A proline in a loop, with a tyrosine close by, marked the site on our target, phage FluMu protein gp41 from Burkholderiales. The binder was a nanobody. Every structure and binding outcome here came from a structure prediction model, and none was measured in an assay.

The target sequence was: MPNFVGKFKKGMKIGKEVHMDYELREMTTEDMLEAEVEAPLSTPMNYKAAVAARQLVRVGSYEGPFTTGMVRKLHPVDFNELTMVGLDEVAKLGEDSSPSVETD

The starting nanobody was: ELQLVESGGGLVQAGGSLTVSCAASGDTSNIVVMGWSRQAPGKERELVAEIDEDGSARYADTVKGRFTISRDNAKNTLYLQMNSLKPEDTAMYYCAAYTFVGSKFDKHWGQGTQVTVSG

Structure prediction before any mutation:
């Protein structure tokens, strides 16, 4: 399954600069289980942040590491879209096509 | 230039505790994440822990609950508190810093500090 490539609307601050391009890999069961240990399902927004942090492959040319804190600081529009994209990739597991946006 | 200098390694008994430190100097303003990796003889270097500038941390499964990473941003110093040490924790411990500015991503390593766990 190829990674999803997308673009934030407000961006993620990495260091001193804000970056708009991101790439997500497919969510794994391990991502879900590790995120549950970090953030209990009784706090579902924190859980979603922990999963998304594990799925991020790059933001701009920054290739990680990504922490849950970095995801928690996203503007809500970007947070909601990032976590929604991660769920869509799970729902599309095994399909030949997926939505992706390449930005360079 | 960014420089990373580890210290605090040594010999410790199994079940004991030890804190290693990493002082960052030079061009420290673009550090995004710092972390610890370790390399035992004959093995590949493995990630131990990472921490961002706001204190959000991640740990390898093999050290969860025993090790704590922390960062003093004012001193540009990274710490790893290691408790309940086991002989398999014996390794050279390396400080890493990840920098990102102007789309340039780089990873920097220190020289390492040896931790030896006996018993």
């Amino acid at each position: 399954m190829p990674n999803f490539v997308g673009k934030f609307k407000k961006g993620m601050k990495i260091g001193k600069e804000v970056h708009m391009d991101y790439e997500l890999r497919e969510m794994t069961t391990e991502d879900m289980l590790e995120a549950e240990v970090e953030a209990p399902l009784s706090t579902p927004m924190n859980y979603k942040a922990a999963v998304a942090a594990r799925q991020l492959v790059r933001v701009g040319s920054y290739e990680g590491p990504f922490t849950t804190g970095m995801v928690r600081k996203l503007h809500p529009v970007d947070f909601n879209e990032l976590t929604m994209v991660g769920l869509d990739e799970v729902a599309k597991l095994g399909e030949d096509s997926s939505p992706s946006v390449e930005t360079d | 230039e960014l420089q990373l200098v580890e210290s605090g390694g040594g010999l410790v008994q199994a079940g004991g505790s030890l804190t290693v430190s990493c002082a960052a100097s030079g061009d420290t303003s673009n550090i995004v994440v710092m972390g610890w990796s370790r390399q035992a003889p004959g093995k590949e270097r493995e990630l131990v822990a990472e921490i961002d500038e706001d204190g959000s941390a991640r740990y390898a499964d093999t050290v969860k609950g025993r090790f704590t990473i922390s960062r003093d941003n004012a001193k540009n110093t990274l710490y790893l508190q290691m408790n309940s040490l086991k002989p398999e924790d014996t390794a050279m411990y390396y400080c890493a810093a990840y920098t990102f500015v102007g789309s340039k991503f780089d990873k920097h390593w220190g020289q390492g500090t040896q931790v030896t766990v006996s018993g």

With each chain numbered sequentially, that proline was Pro65, and the binder's Val33, Glu50 and Tyr98 lay against it. CDR1 and CDR3 covered the target's Ile14 and Tyr62, while CDR2 followed the stretch from Phe66 to Lys73. Each variant was built on and compared with the best design so far, which I will call the reference.

We begin with S56R, which greatly reduced predicted binding. Ser56 in CDR2 had hydrogen-bonded to the backbone of the target's Gly69, and the variant had no reliable placement. Arginine was probably too long for such a close approach.

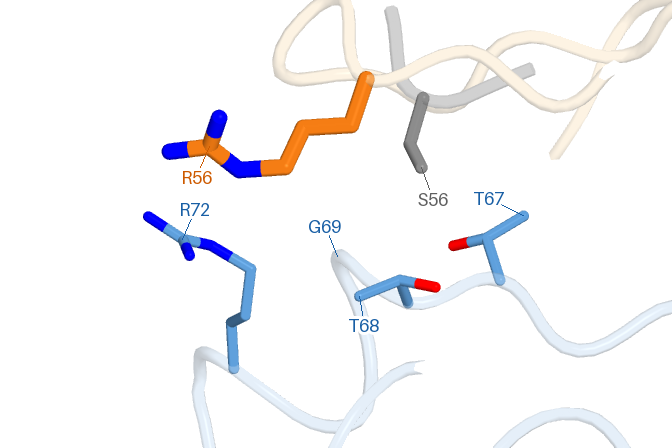
S56R is shown with the old side chain gray, the new one orange, and target residues Thr67, Thr68, Gly69 and Arg72 blue. In every panel, a dashed line is a polar contact in that particular model; some don't hold up in repeat predictions, and the text doesn't count them.

S56H+Y98M also had a strongly negative predicted effect. It removed both the hydroxyl facing the target's Gly69 and the ring resting on Pro65. Aromatic rings often stack well on proline, but with the new complex uncertain, neither mutation could be singled out.

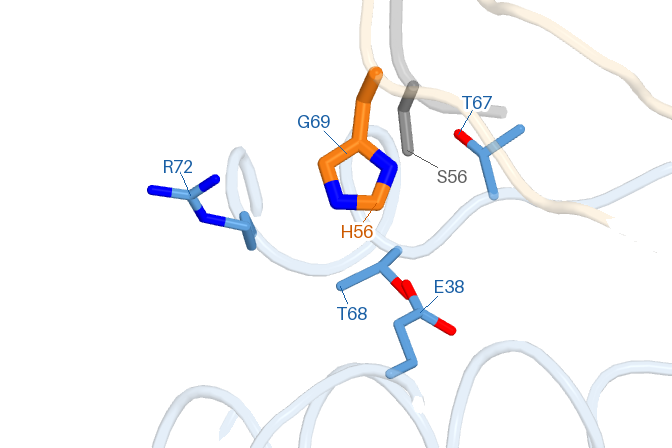
S56H is shown with target residues Glu38, Thr67, Gly69 and Arg72.

With E50D+D54F, the modelled interaction got much weaker. The binder's Glu50 had touched Pro65, and its Asp54 had formed a salt bridge with the target's Lys73. No dependable arrangement emerged, perhaps because one side chain lost reach and the other lost its charge.

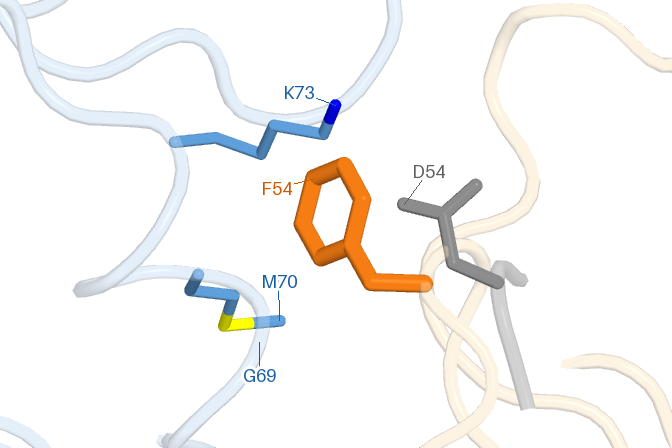
D54F appears beside the target's Gly69, Met70 and Lys73.

S29E+V33F sharply reduced predicted binding. In CDR1, Ser29 had hydrogen-bonded to the target's Lys16, and Val33 had sat against Pro65. Glutamate might suit a nearby lysine, so crowding by phenylalanine seemed the likelier cause, though the new contacts were unresolved.

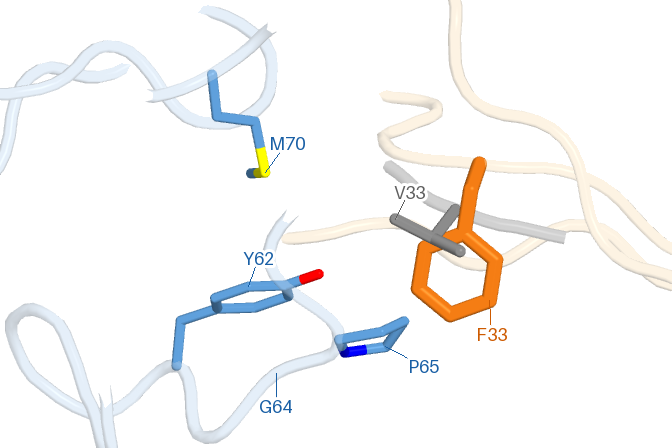
V33F is drawn with the target's Tyr62, Gly64, Pro65 and Met70.

For V32Y+V33P, the predicted effect was strongly negative. The valines had supplied compact hydrophobic surfaces, Val32 to the target's Ile14 and Tyr62, and Val33 to Pro65. The variant could not be placed with confidence; tyrosine may have been too large, or proline may have reshaped the loop.

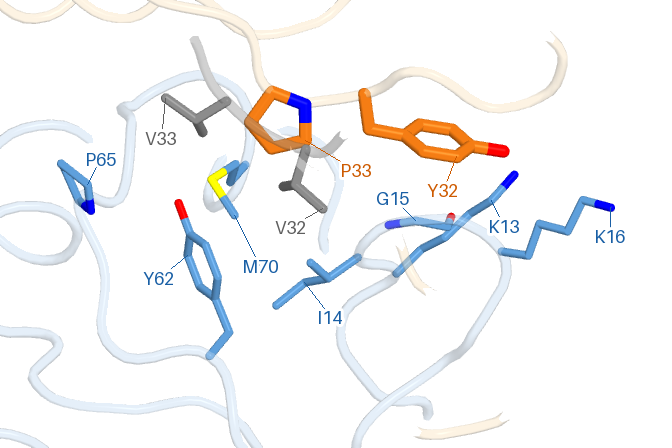
V32Y+V33P is shown near target residues Ile14, Lys16, Tyr62 and Pro65.

D52Y made the modelled interaction far weaker. Asp52 in CDR2 had nestled against the target's Thr67 and hydrogen-bonded to it. Tyrosine gave no trustworthy structure, and I would infer that its distant hydroxyl could not stand in for a short carboxylate.

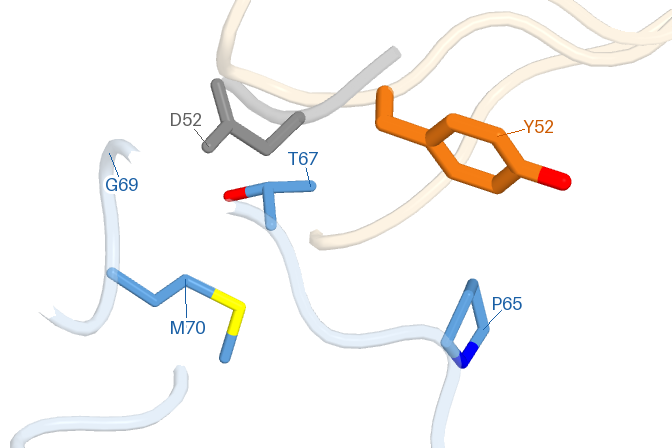
D52Y appears with the target's Pro65, Thr67, Gly69 and Met70.

After D54R, predicted binding was greatly reduced. The mutation put a positive charge where the binder's Asp54 had paired with the target's Lys73. The resulting geometry was uncertain, but loss of that salt bridge would fit both this result and the earlier one with phenylalanine.

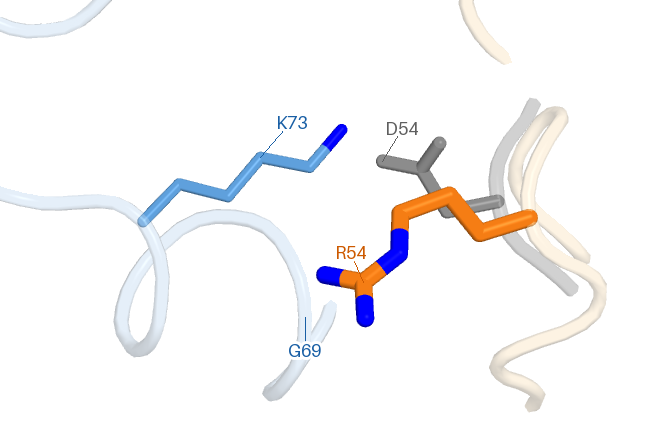
D54R is drawn beside the target's Gly69 and Lys73.

V33T+G102A improved predicted binding. Threonine, shaped much like valine, kept the contact with the target's Pro65 and added a hydrogen bond to Tyr62. The binder's Ala102 retained glycine's backbone bond to the target's Glu17, and its Glu53 gained a bond to the backbone of Gly15. The added hydroxyl was a plausible explanation, although neither mutation was tested alone. Both entered the reference.

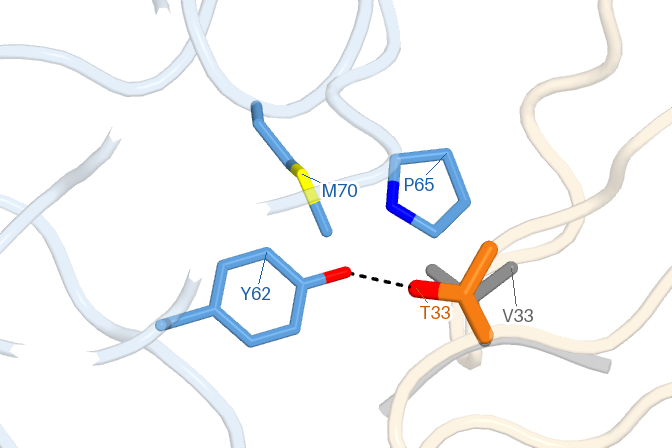
V33T is shown with the target's Tyr62, Pro65 and Met70.

On that background, E53Y had a large negative predicted effect. It removed the CDR2 carboxylate bonded to the target's Gly15 and left the docking unclear. The start had managed without that bond, so the bulky ring or the lost charge may have mattered more.

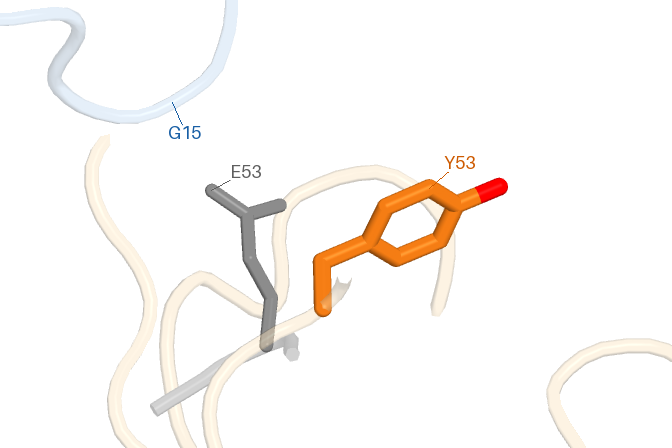
E53Y appears next to the target's Gly15.

The modelled interaction got much weaker with R58Y+F105K. The binder's Arg58 had hydrogen-bonded to the backbone of Phe66 while leaning on the target's Arg54, despite their like charges. Phe105 in CDR3 had covered the target's Tyr62, Glu63 and Gly64. Without a reliable complex, the two mutations could not be told apart.

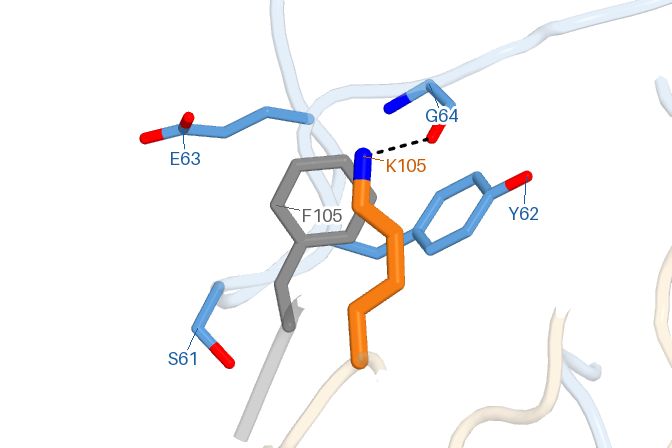
F105K is drawn with target residues Ser61 through Gly64.

S29D+F100W greatly reduced predicted binding. The binder's Ser29 by then only grazed Lys16, whereas its Phe100 sat among the target's Ile14, His19, Ser61 and Tyr62. Tryptophan may have overfilled that space, but the model offered no firm placement to confirm it.

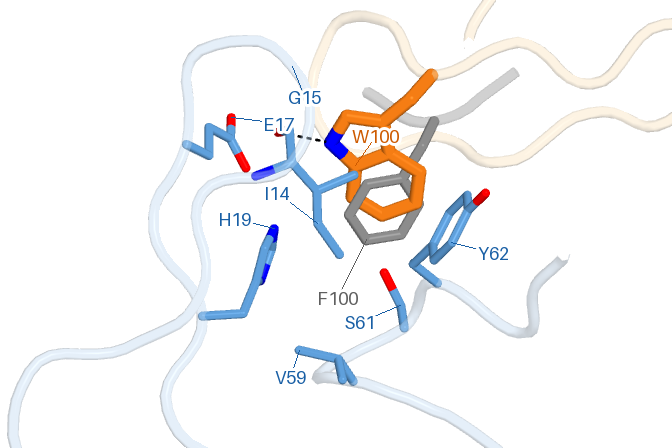
F100W is shown among the target's Ile14, Glu17, His19, Ser61 and Tyr62.

The predicted effect of T33W was strongly negative. The binder's Thr33 had fitted against Pro65 while bonding to the target's Tyr62, and tryptophan yielded no convincing fit. Together with the earlier phenylalanine variant, this suggested room for only a small side chain.

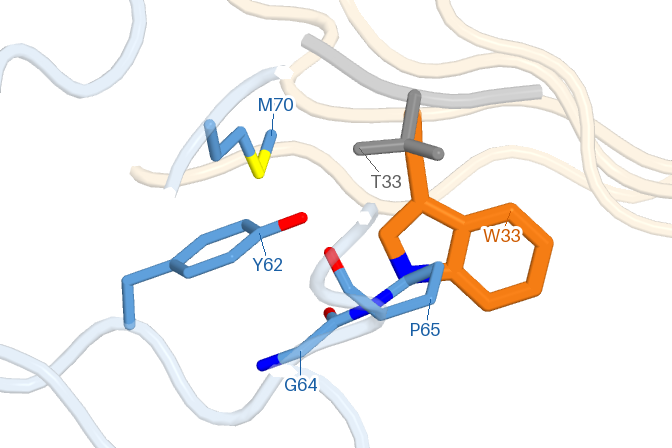
T33W is laid onto the earlier design's pose, with the target's Tyr62, Gly64, Pro65 and Met70.

S103G+F105I left the modelled interaction far weaker. Ser103 in CDR3 had bonded through its backbone to the target's Ser61, and Phe105 had lain along Tyr62 to Gly64. The new contacts were undetermined. Glycine may have loosened the loop, or branched isoleucine may have followed the target's backbone poorly.

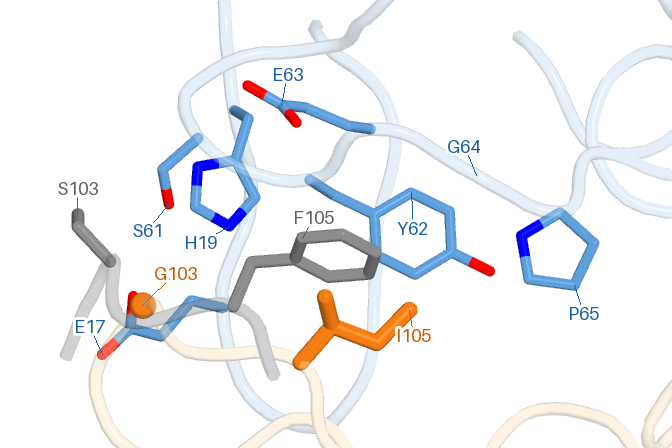
S103G+F105I appears with the target's Glu17, His19 and Ser61 through Pro65.

With Y98N+V101I, predicted binding was sharply reduced. The binder's Tyr98 had rested on Pro65, while its Val101 scarcely reached the target's Glu17. No clear binding mode remained. Losing the ring was a reasonable suspect, although Tyr98 had again changed alongside another residue.

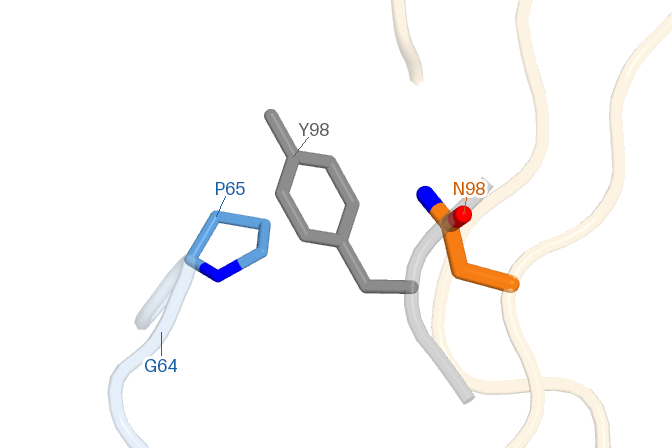
Y98N is drawn beside the target's Gly64 and Pro65.

R58Y+S103Q had a large negative predicted effect. The binder's Arg58 and Ser103 had hydrogen-bonded to the target's Phe66 and Ser61, respectively, and their replacements could not be positioned reliably. The recurrence of R58Y cast suspicion on tyrosine there, without isolating it.

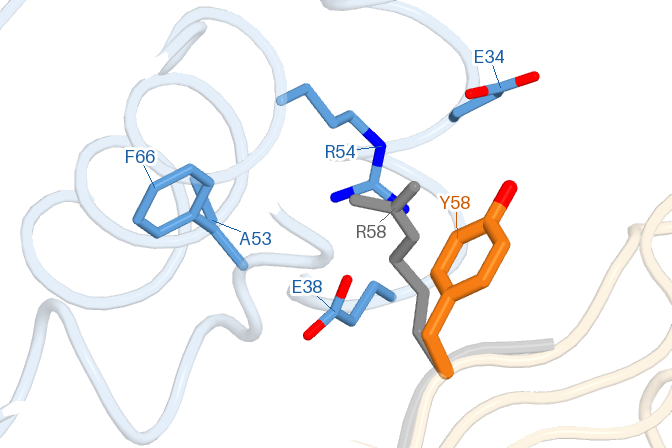
R58Y is laid onto the earlier design's pose, with the target's Glu34, Glu38, Arg54 and Phe66.

A102N made the modelled interaction stronger. Asparagine kept alanine's backbone hydrogen bond to the target's Glu17, and its neighbours joined in: the binder's Phe100 now touched Glu17, and Ser103 bonded to it through the backbone. Meanwhile, the binder's Glu53 lost its bond to Gly15. The new side chain showed no contact of its own, so it may have helped by settling CDR3. The mutation was carried into the reference.

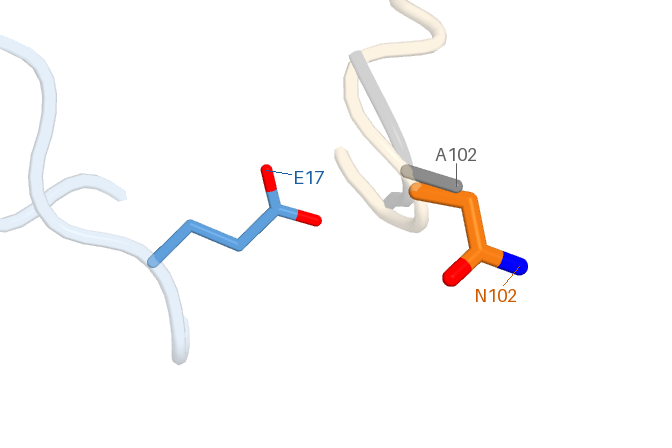
A102N is shown with the target's Glu17.

For E50H+F105Q, the predicted effect was positive. His50 stayed against the target's Pro65, as glutamate had, and added a hydrogen bond to the backbone of Phe66, which the binder's Arg58 no longer bonded. Gln105 kept phenylalanine's contact with the target's Tyr62 and replaced packing on Glu63 and Gly64 with hydrogen bonds to their backbone. Both side chains appeared to satisfy exposed peptide groups in this loop, though their separate contributions were unknown. Both were kept.

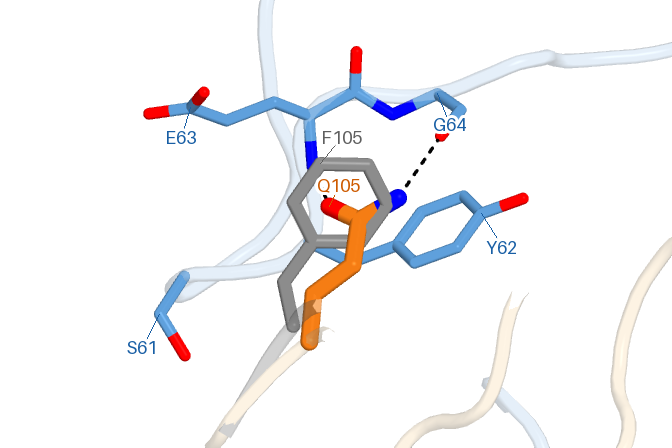
F105Q appears with the target's Ser61, Tyr62, Glu63 and Gly64.

The best design overall therefore carried V33T+E50H+G102N+F105Q, and its predicted binding was greatly improved over the start, with a confidently modelled interface.

Its sequence was: ELQLVESGGGLVQAGGSLTVSCAASGDTSNIVTMGWSRQAPGKERELVAHIDEDGSARYADTVKGRFTISRDNAKNTLYLQMNSLKPEDTAMYYCAAYTFVNSKQDKHWGQGTQVTVSG

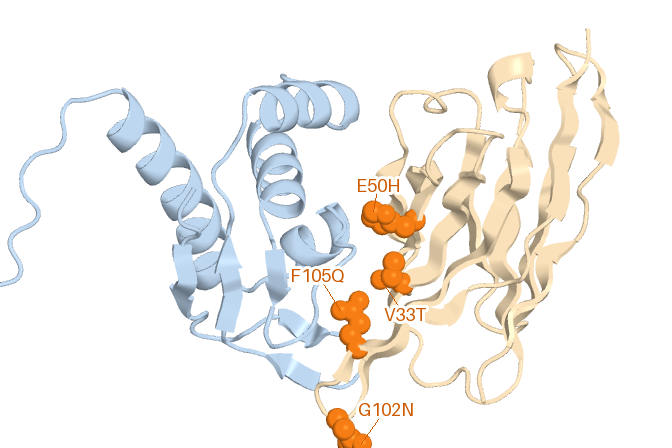
The whole final complex shows the target in pale blue and the binder in pale orange, with side chains that differ from the start as orange spheres.

So what did this target want from a binder? The predictions favored close packing around its Tyr62 and Pro65, combined with hydrogen bonds to that loop. On the binder, this meant a small threonine at 33, histidine at 50 and glutamine at 105, with Val32, Tyr98 and Phe100 supplying hydrophobic surface. Much of that evidence came from paired mutations. Asn102 and Ser103 held the CDR3 backbone against the target's Glu17 and Ser61.

In CDR2, the predictions favored short polar side chains: Asp52 for the target's Thr67, Asp54 for Lys73 and Ser56 for the backbone of Gly69. They argued most directly against large aromatic rings at binder positions 33, 52 and 53, and against arginine at 54 or 56. Modestly sized groups that preserved the fit while offering a hydrogen bond suited this modelled surface best.